Interface review of an antibody Fv designed against a DUF4240 protein

Target, a DUF4240 domain-containing protein from Pseudomonadota: MNTDEIEEKFWRLCEAVNHLDSVEFDTDVPDLEPSLMAILNYIKNNSQYKQLFINCFVKIANGEVKSSEWILLFCMRDLRYPEVQQAANLHFEQAGGRHGAPRLMNWLSNINHVYKDTPWKDADFFEYYWSKEHPNEPWPCA

Starting Fv: VH: DVQLQESGPGLVKPSQSLSLTCTVTGYHVGFAYPENWIRQFPGNKLEWMGYINQKENTLYNPSLKSRISITRDTSKNQFFLQLNSVTTEDTATYYCAIAGSSRAYWGQGTLVTVSA VL: DIVLTQSPTIMSVSPGEKVTLTCSASSSVNSKYFYWYQQKPGSSPKVWIYSASNLASGVPARFSGSGSGTSYSLTISSMEAEDAASYFCLQRSNGIYTFGGGTKLELK

Modelled complex:
């Protein structure tokens, strides 16, 4: 596949998440996991295109492309691309920071949170991350 | 460990506003599950009051919608309840909770008495 | 608005007996968003059964849940002293949560 086809599929996978996240007013986070894992697995199976994927996520983080917040949160928890975190922080500051863009405070706080070394104690949001955080414990939702 | 703790005044006068804080440890407020307020009346009846979700959307019990406001402050890892124009019928134990499809984390509850 | 009705309000049961608690909905509810909560005196409610039939973590295997549409039940195959508590059903429809009135289960 060429780079255009790789990028096109990335955005199609993102749109599947966007659709699920938009049609249920109160979507449960575990309901999104299969679609989020599809994105993450696609990236991992196409690691030679890492710079392309970084550029795509930066477009989400800098506000150029609208998407479900879960795409950044889920994928960056694992991938932790520094360029994406930097773009999110810059976007917040360029929008006016705490005083000029208060609606972005929760969004940015969640993004910075997923980059921390000591993530989700007792978190059961996603089976994938629960099993990595608690390798000797069953996932509480199974 | 995820822990939630309610705080606020235990006594409120009729017609005033009830304000409660939920302080959370072990979970990043606003991250995943909706943050909820639930109350339990004398006689043990439970009432879901409302939530605020990850997208900053709120949804309230229709019985309360004109009187209730739920907000959060992620920098303090807290979320809040405001209930306006209270009457003695608002006397209850108030719980904060972070609840998803299969798990729920509840605070210990705080009794609020509405009395002259 | 969906009303959940639990009866009886109080049930006294001897150790070892089978217990069935019921919850009736005023209109059909999605079993995926149907729950049972257990509450002991002095404690907050705990999710006990989710999605109508799935036991929450740490719930003894003697508990089971069933039902669909307007009729749901929680069953204890053999009553134990530690099962004495209040049990509430809960449903979500169009984002709105409603609780049943509860059944207080007592050990005889």
């Amino acid at each position: 596949m060429n780079t255009d086809e790789i990028e096109e599929k990335f955005w199609r996978l993102c749109e599947a998440v966007n659709h699920l996240d938009s049609v249920e007013f109160d979507t449960d986070v575990p309901d999104l996991e299969p679609s989020l894992m599809a994105i993450l697995n696609y990236i991992k199976n196409n690691s030679q295109y890492k710079q392309l994927f970084i550029n795509c996520f930066v477009k989400i983080a800098n506000g150029e492309v609208k998407s479900s917040e879960w795409i950044l949160l889920f994928c960056m928890r694992d991938l932790r691309y520094p360029e994406v975190q930097q773009a999110a922080n810059l976007h917040f500051e360029q929008a006016g920071g705490r005083h000029g863009a208060p609606r972005l405070m929760n969004w940015l706080s969640n993004i910075n949170h997923v980059y921390k070394d000591t993530p989700w104690k007792d978190a059961d949001f996603f089976e994938y991350y629960w099993s990595k955080e608690h390798p000797n414990e069953p996932w509480p939702c199974a | 460990d995820v822990q939630l703790q309610e705080s606020g005044p235990g006594l409120v006068k009729p017609s005033q506003s009830l304000s409660l804080t939920c302080t959370v440890t072990g979970y990043h407020v606003g991250f995943a599950y909706p943050e909820n307020w639930i109350r339990q009346f004398p006689g043990n009846k439970l009432e879901w009051m409302g939530y605020i979700n990850q997208k900053e959307n709120t949804l309230y019990n229709p019985s309360l919608k004109s009187r209730i406001s739920i907000t959060r402050d992620t920098s303090k890892n807290q979320f809040f309840l405001q209930l306006n124009s209270v009457t003695t019928e608002d006397t209850a134990t108030y719980y904060c909770a972070i609840a998803g499809s299969s798990r729920a984390y509840w605070g210990q509850g705080t009794l609020v008495t509405v009395s002259a | 608005d969906i009303v959940l009705t639990q009866s009886p309000t109080i049930m006294s049961v001897s150790p070892g007996e089978k217990v069935t608690l019921t919850c009736s909905a005023s209109s059909s509810v999605n079993s995926k968003y149907f729950y049972w909560y257990q509450q002991k005196p002095g404690s907050s409610p705990k999710v006990w059964i989710y999605s109508a039939s799935n036991l929450a973590s740490g719930v003894p295997a003697r508990f089971s849940g069933s039902g669909s549409g307007t009729s749901y039940s929680l069953t204890i195959s053999s009553m134990e002293a530690e099962d004495a508590a209040s049990y509430f059903c809960l449903q979500r429809s169009n984002g709105i949560y409603t609780f049943g009135g509860g059944t207080k289960l007592e050990l005889k």

Binder residues carry H: (heavy) or L: (light), target residues have no prefix, and numbering is sequential along each chain. All structures and binding outcomes were computed predictions, and none was measured.

The site combined an aromatic patch with acidic surroundings. In CDR-H1, H:F31 and H:A32 lay against W70 and F125, while H:H28 and the backbone of H:G30 hydrogen-bonded to the helix carrying N106, S109 and N110. Salt bridges joined H:K55 to D21, H:R103 to D124, L:K32 to D31, and L:R92 to D26 and D28. Each trial applied script-chosen swaps to the parent, the best design so far.

Trial 1 combined H:H28R and H:Q54Y, which, judged against the parent, conferred improved predicted binding. The arginine kept the histidine's hydrogen bonds to S109 and N110 and still rested on H113. In CDR-H2, the tyrosine traded hydrogen bonds to E69 and N106 for one to D21 while staying against E69 and W70, where a ring may fit better than glutamine. Nearby, H:A32 gained V29 and H:F31 lost L73. Neither swap was tested alone, and both were carried forward.

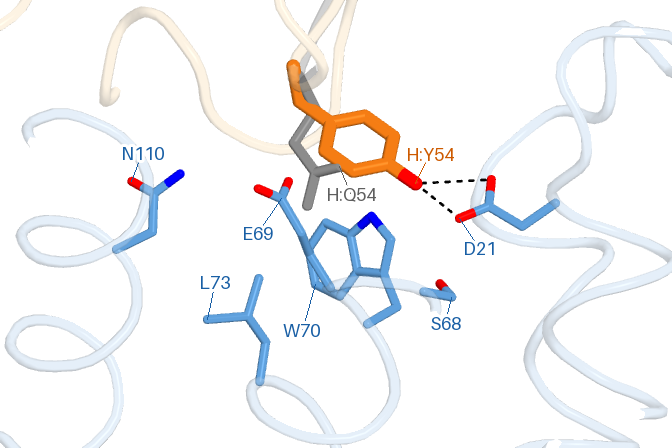
H:Q54Y near D21, E69 and W70, with the old side chain gray, the new one orange and target residues blue. The close-ups each come from a single predicted structure, whose polar contacts are dashed; the text follows the consensus of the predictions, so the two can differ.

Trial 2 made H:F31L and H:A32R, and the computed verdict on binding was much worsened. The phenylalanine had nestled among W70, N110, H113, V114, W120 and F125, whereas leucine met only F125 and C141. The arginine kept alanine's contact with V29 but exchanged W70 and F125 for C141. The binder shifted and H:G30 lost its hydrogen bonds, suggesting that this patch suited a large ring followed by a small residue.

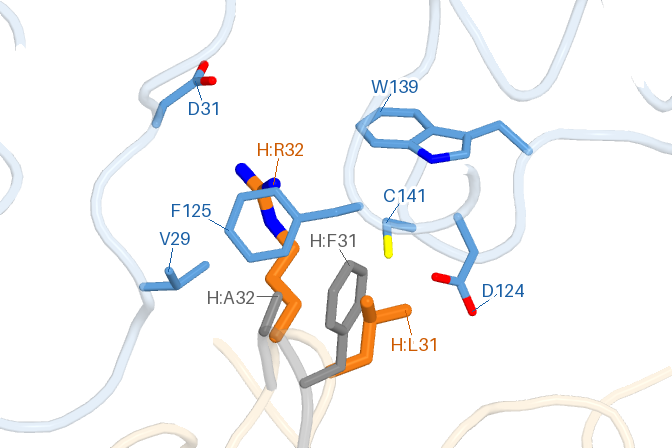
H:F31L and H:A32R near V29, F125 and C141, with the old binder laid onto the new pose.

Trial 3 was the H:A32L and L:R92K variant, and it was predicted to bind far worse. The alanine had fitted against V29, W70 and F125, and the arginine in CDR-L3 had bridged D26 and D28. The variant could not be placed reliably, so crowding by leucine and the shorter reach of lysine were only possible explanations.

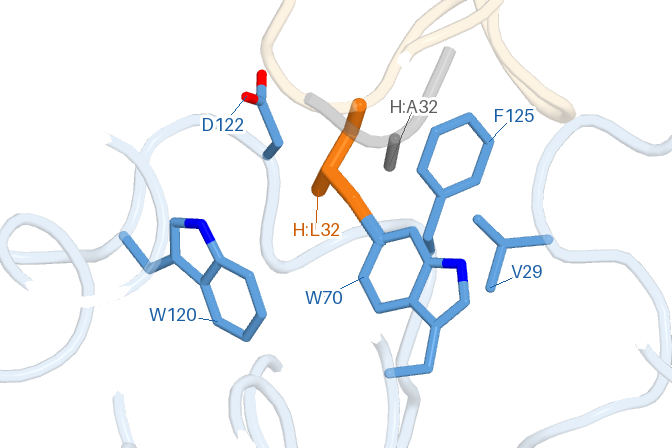
H:A32L near V29, W70 and F125.

Trial 4 introduced H:R103K and H:Y105Q in CDR-H3, which greatly weakened predicted affinity. The arginine had paired with D124 and leaned on P140, but lysine merely grazed C141. Glutamine lost the tyrosine's faint contact with D124, and H:G30 lost its bond to N106. Positive charge alone was apparently not enough to hold the salt bridge.

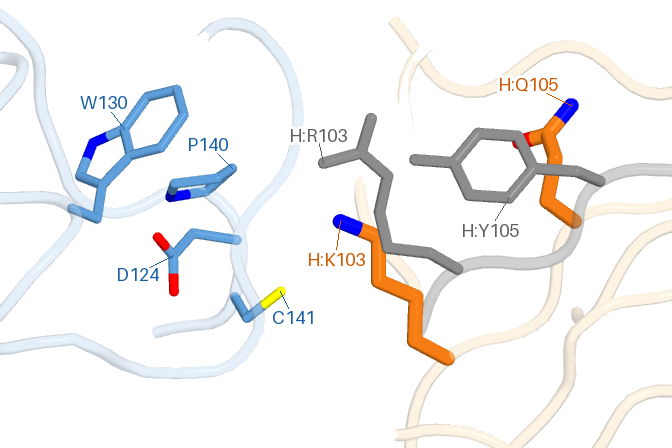
H:R103K and H:Y105Q near D124, P140 and C141.

Trial 5 paired L:K32H with L:R92N, and the prediction, in short, was far worse. The old side chains had formed salt bridges to D31, D26 and D28. No dependable binding geometry emerged, but replacing two positive groups with largely neutral ones plausibly reduced attraction to this acidic stretch.

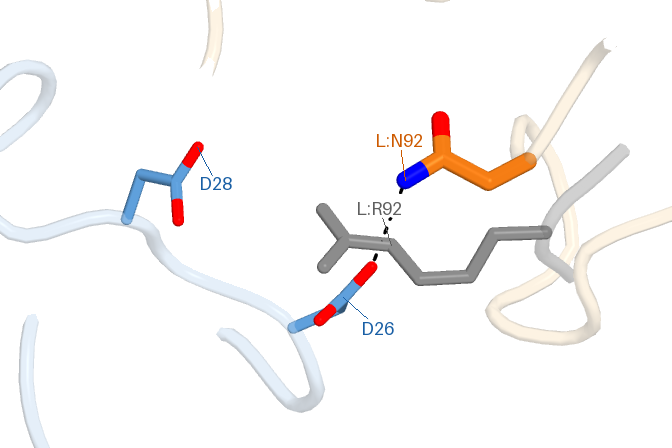
L:R92N beside D26 and D28.

Trial 6 brought together H:Y27L, H:G30S and H:F31I, which conferred greatly diminished predicted binding relative to the parent. The tyrosine had touched D122, the glycine backbone had bonded to N106 and N110, and the phenylalanine had occupied the aromatic patch. The new contacts were uncertain, though branched isoleucine may have been a poor substitute for a flat ring.

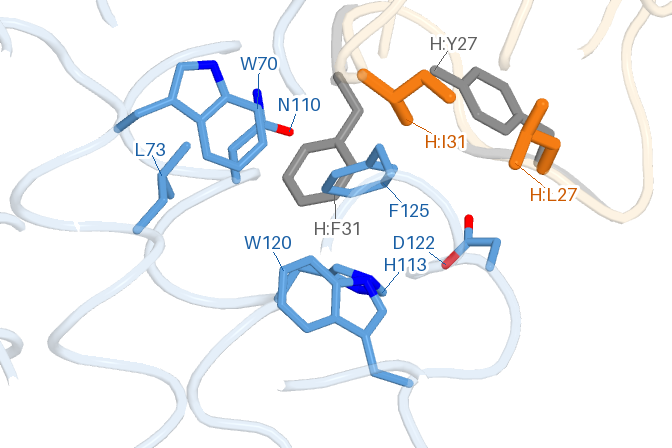
H:F31I and H:Y27L near W70, W120, D122 and F125, with the variant laid onto the parent's pose.

Trial 7 made H:K55N and L:R92S, and the verdict on modelled binding was sharply worsened. The lysine had held D21, and the arginine D26 and D28, through salt bridges and hydrogen bonds to the target backbone. Short neutral residues cannot form those bridges, a likely cost, although the variant's position was too uncertain to inspect.

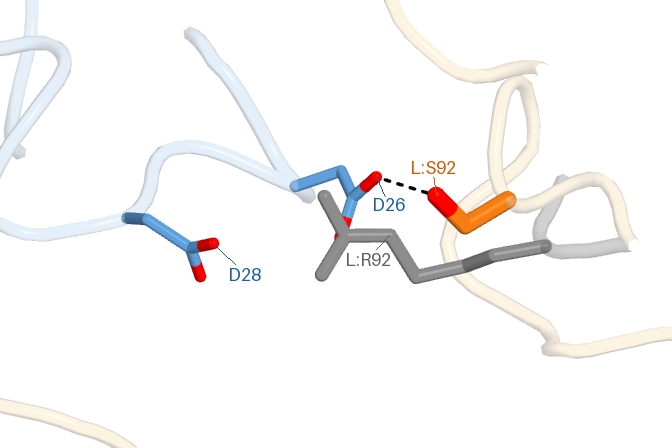
L:R92S beside D26 and D28.

Trial 8, the H:G30F and L:Y33H variant, was expected to bind much worse. Phenylalanine made no lasting contact where glycine had bonded to N106 and N110, and neighbouring H:F31 lost V114. The histidine brushed D26 and D28 as the tyrosine had, but no longer D31. A side chain at H:30 may have hindered the loop's close approach to the helix.

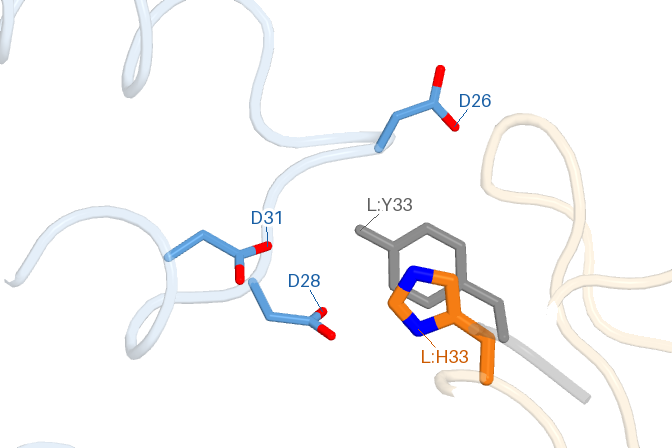
L:Y33H near D26, D28 and D31.

Trial 9 introduced H:L59A, H:S102Y and L:Y97E, which improved predicted affinity. Serine had touched only C141, while tyrosine kept that contact, lay against P30 and hydrogen-bonded to D31. A ring suits the flat face of proline, and a hydroxyl suits a carboxylate. The other two positions had no consistent target contact before or after, making the tyrosine the likeliest contributor, though it was not isolated. All three swaps entered the parent.

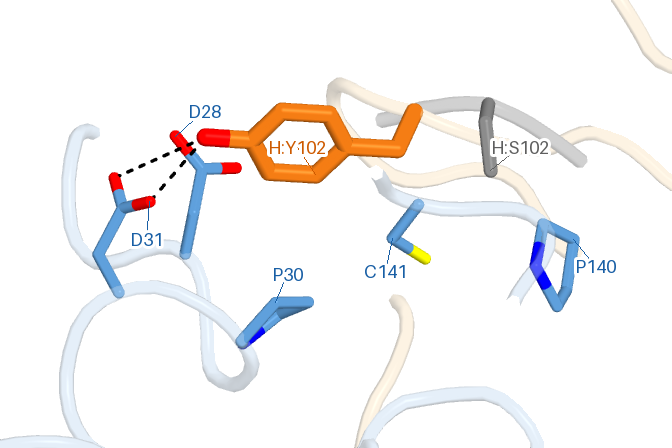
H:S102Y near P30, D31 and C141.

Trial 10 combined H:R28G, H:F31L and H:R103I, and the prediction could be summed up as much worse. The swaps removed the side chain bonded to S109 and N110, the ring in the aromatic patch and the charge paired with D124. With no trustworthy placement of the variant, these losses could not be weighed separately.

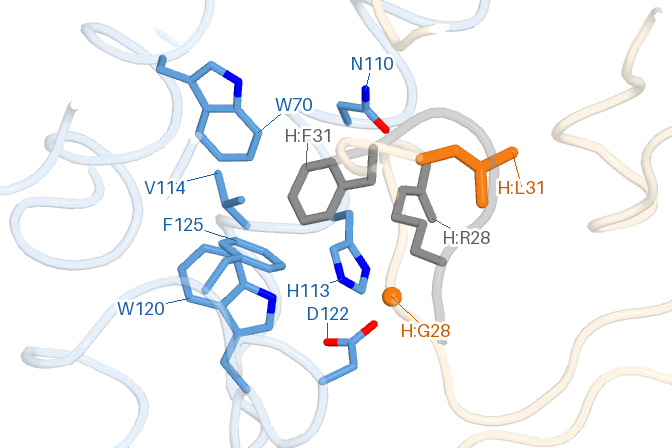
H:F31L and H:R28G near W70, N110, H113 and F125, with the variant laid onto the parent's pose.

Trial 11 tested H:R28Y, L:R92Q and L:G95T, which, set against the parent, conferred much diminished computed binding. The tyrosine engaged H113 but lacked the arginine's bonds to S109, N110 and D122, and glutamine dropped the salt bridge to D28. Threonine settled against F25, which glycine had only skimmed, and H:Y51 and H:N53 gained hydrogen bonds to D26 and F25 respectively. These gains apparently did not cover the losses.

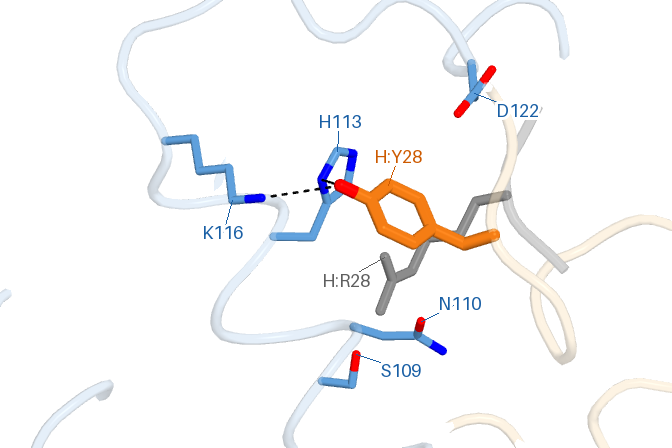
H:R28Y near S109, N110, H113 and D122.

Trial 12 made H:F31T, H:A32I and H:G100L, and the predicted binding verdict was greatly worsened. The binder moved, leaving threonine against N106, out of the aromatic patch. Isoleucine met W70, while leucine took over V29 and F125, the alanine's former partners. H:R28 lost hydrogen bonds to S109 and N110. Hydrophobic bulk added elsewhere seemed unable to replace the ring.

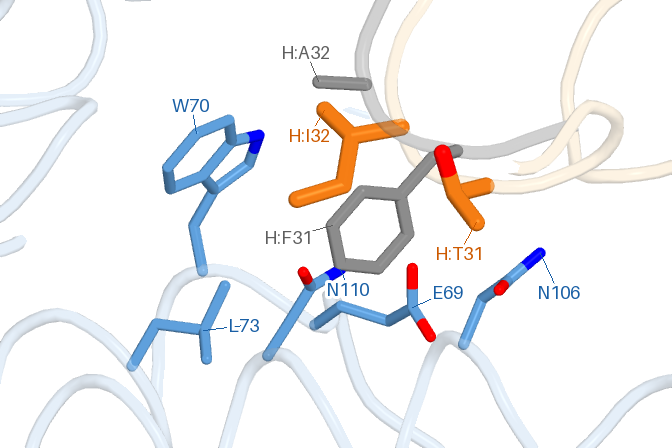
H:F31T and H:A32I near W70, N106 and N110, with the old binder laid onto the new pose.

Trial 13 was the H:Y27F, H:Y102H and L:R92H variant, which was modelled as binding far worse. Phenylalanine preserved the contact with D122. H:H102 gave up P30, D31 and C141 for a glancing touch on F125, and L:H92 exchanged the D28 salt bridge for a hydrogen bond to D26. Histidine may have lacked the reach for one position and the charge for the other.

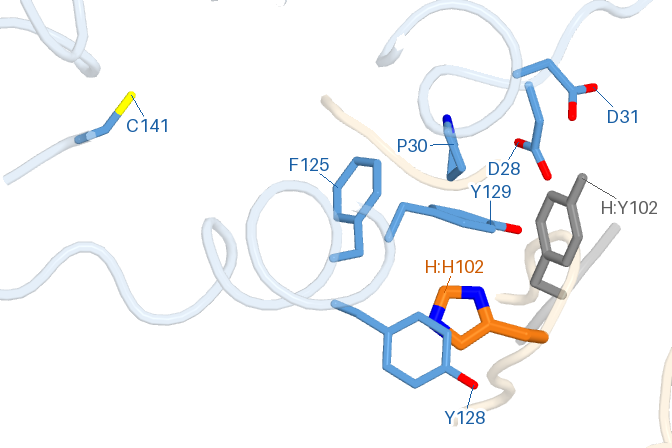
H:Y102H near P30, D31, F125 and C141.

Trial 14 introduced H:G30Y, H:Y51R and L:Y33N, which severely weakened expected affinity. The new tyrosine rested on N110 without the glycine's backbone bonds. Arginine gained a salt bridge to D26, but asparagine lost the light-chain tyrosine's hydrogen bond to that residue's backbone. The added charge pair evidently did not offset the other changes.

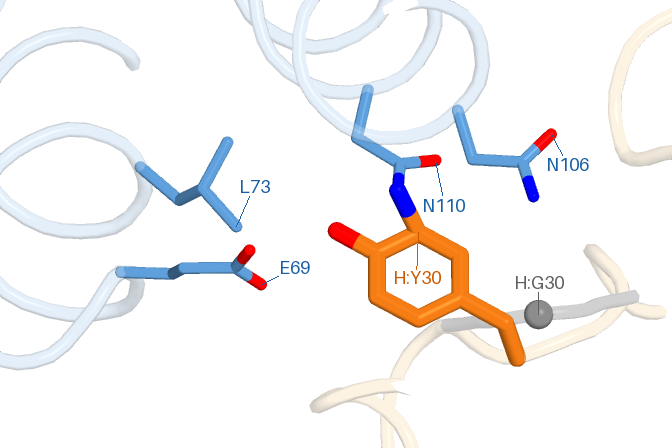
H:G30Y near N106 and N110.

Trial 15 paired H:G30Q with H:Y54A, and the computed result, briefly, was far worse. Glutamine only brushed N106 and N110, the glycine's hydrogen-bond partners. Alanine retained none of the tyrosine's contacts with D21, E69 and W70, presumably being too short, and H:F31 lost H113.

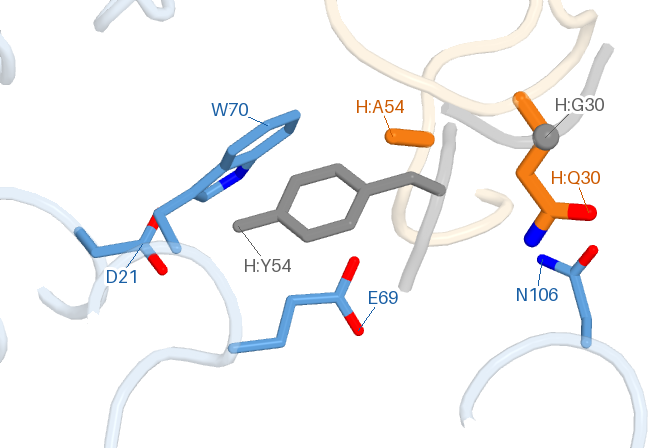
H:Y54A and H:G30Q near D21, E69, W70 and N106.

The best design came from trial 9 and carried H:H28R, H:Q54Y, H:L59A, H:S102Y and L:Y97E. It was predicted to bind far better than the start, with a confidently modelled interface.

Final Fv: VH: DVQLQESGPGLVKPSQSLSLTCTVTGYRVGFAYPENWIRQFPGNKLEWMGYINYKENTAYNPSLKSRISITRDTSKNQFFLQLNSVTTEDTATYYCAIAGSYRAYWGQGTLVTVSA VL: DIVLTQSPTIMSVSPGEKVTLTCSASSSVNSKYFYWYQQKPGSSPKVWIYSASNLASGVPARFSGSGSGTSYSLTISSMEAEDAASYFCLQRSNGIETFGGGTKLELK

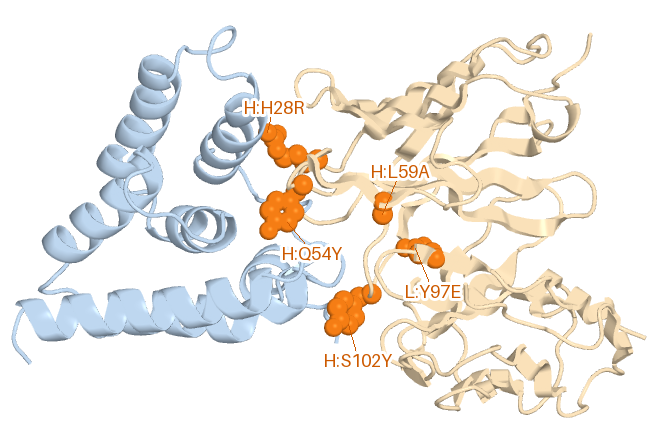
The final complex, with the target pale blue, the binder pale orange and side chains that differ from the start as orange spheres.

Because every trial changed several residues, the preferences at single positions remain inferences. The predictions favored a CDR-H1 with phenylalanine at H:31 among W70, W120 and F125, glycine at H:30 for backbone bonds to N106 and N110, a small alanine at H:32, and arginine at H:28 bonding to S109 and N110. They favored tyrosines that both packed and hydrogen-bonded, at H:54 beside W70 and D21 and at H:102 beside P30 and D31. The acidic surroundings were best matched by arginine at L:92 and H:103 and lysine at H:55 and L:32. The predictions went against every variant that removed the H:31 ring, enlarged H:30 or H:32, or replaced one of those salt-bridging residues, even where lysine stood in for arginine.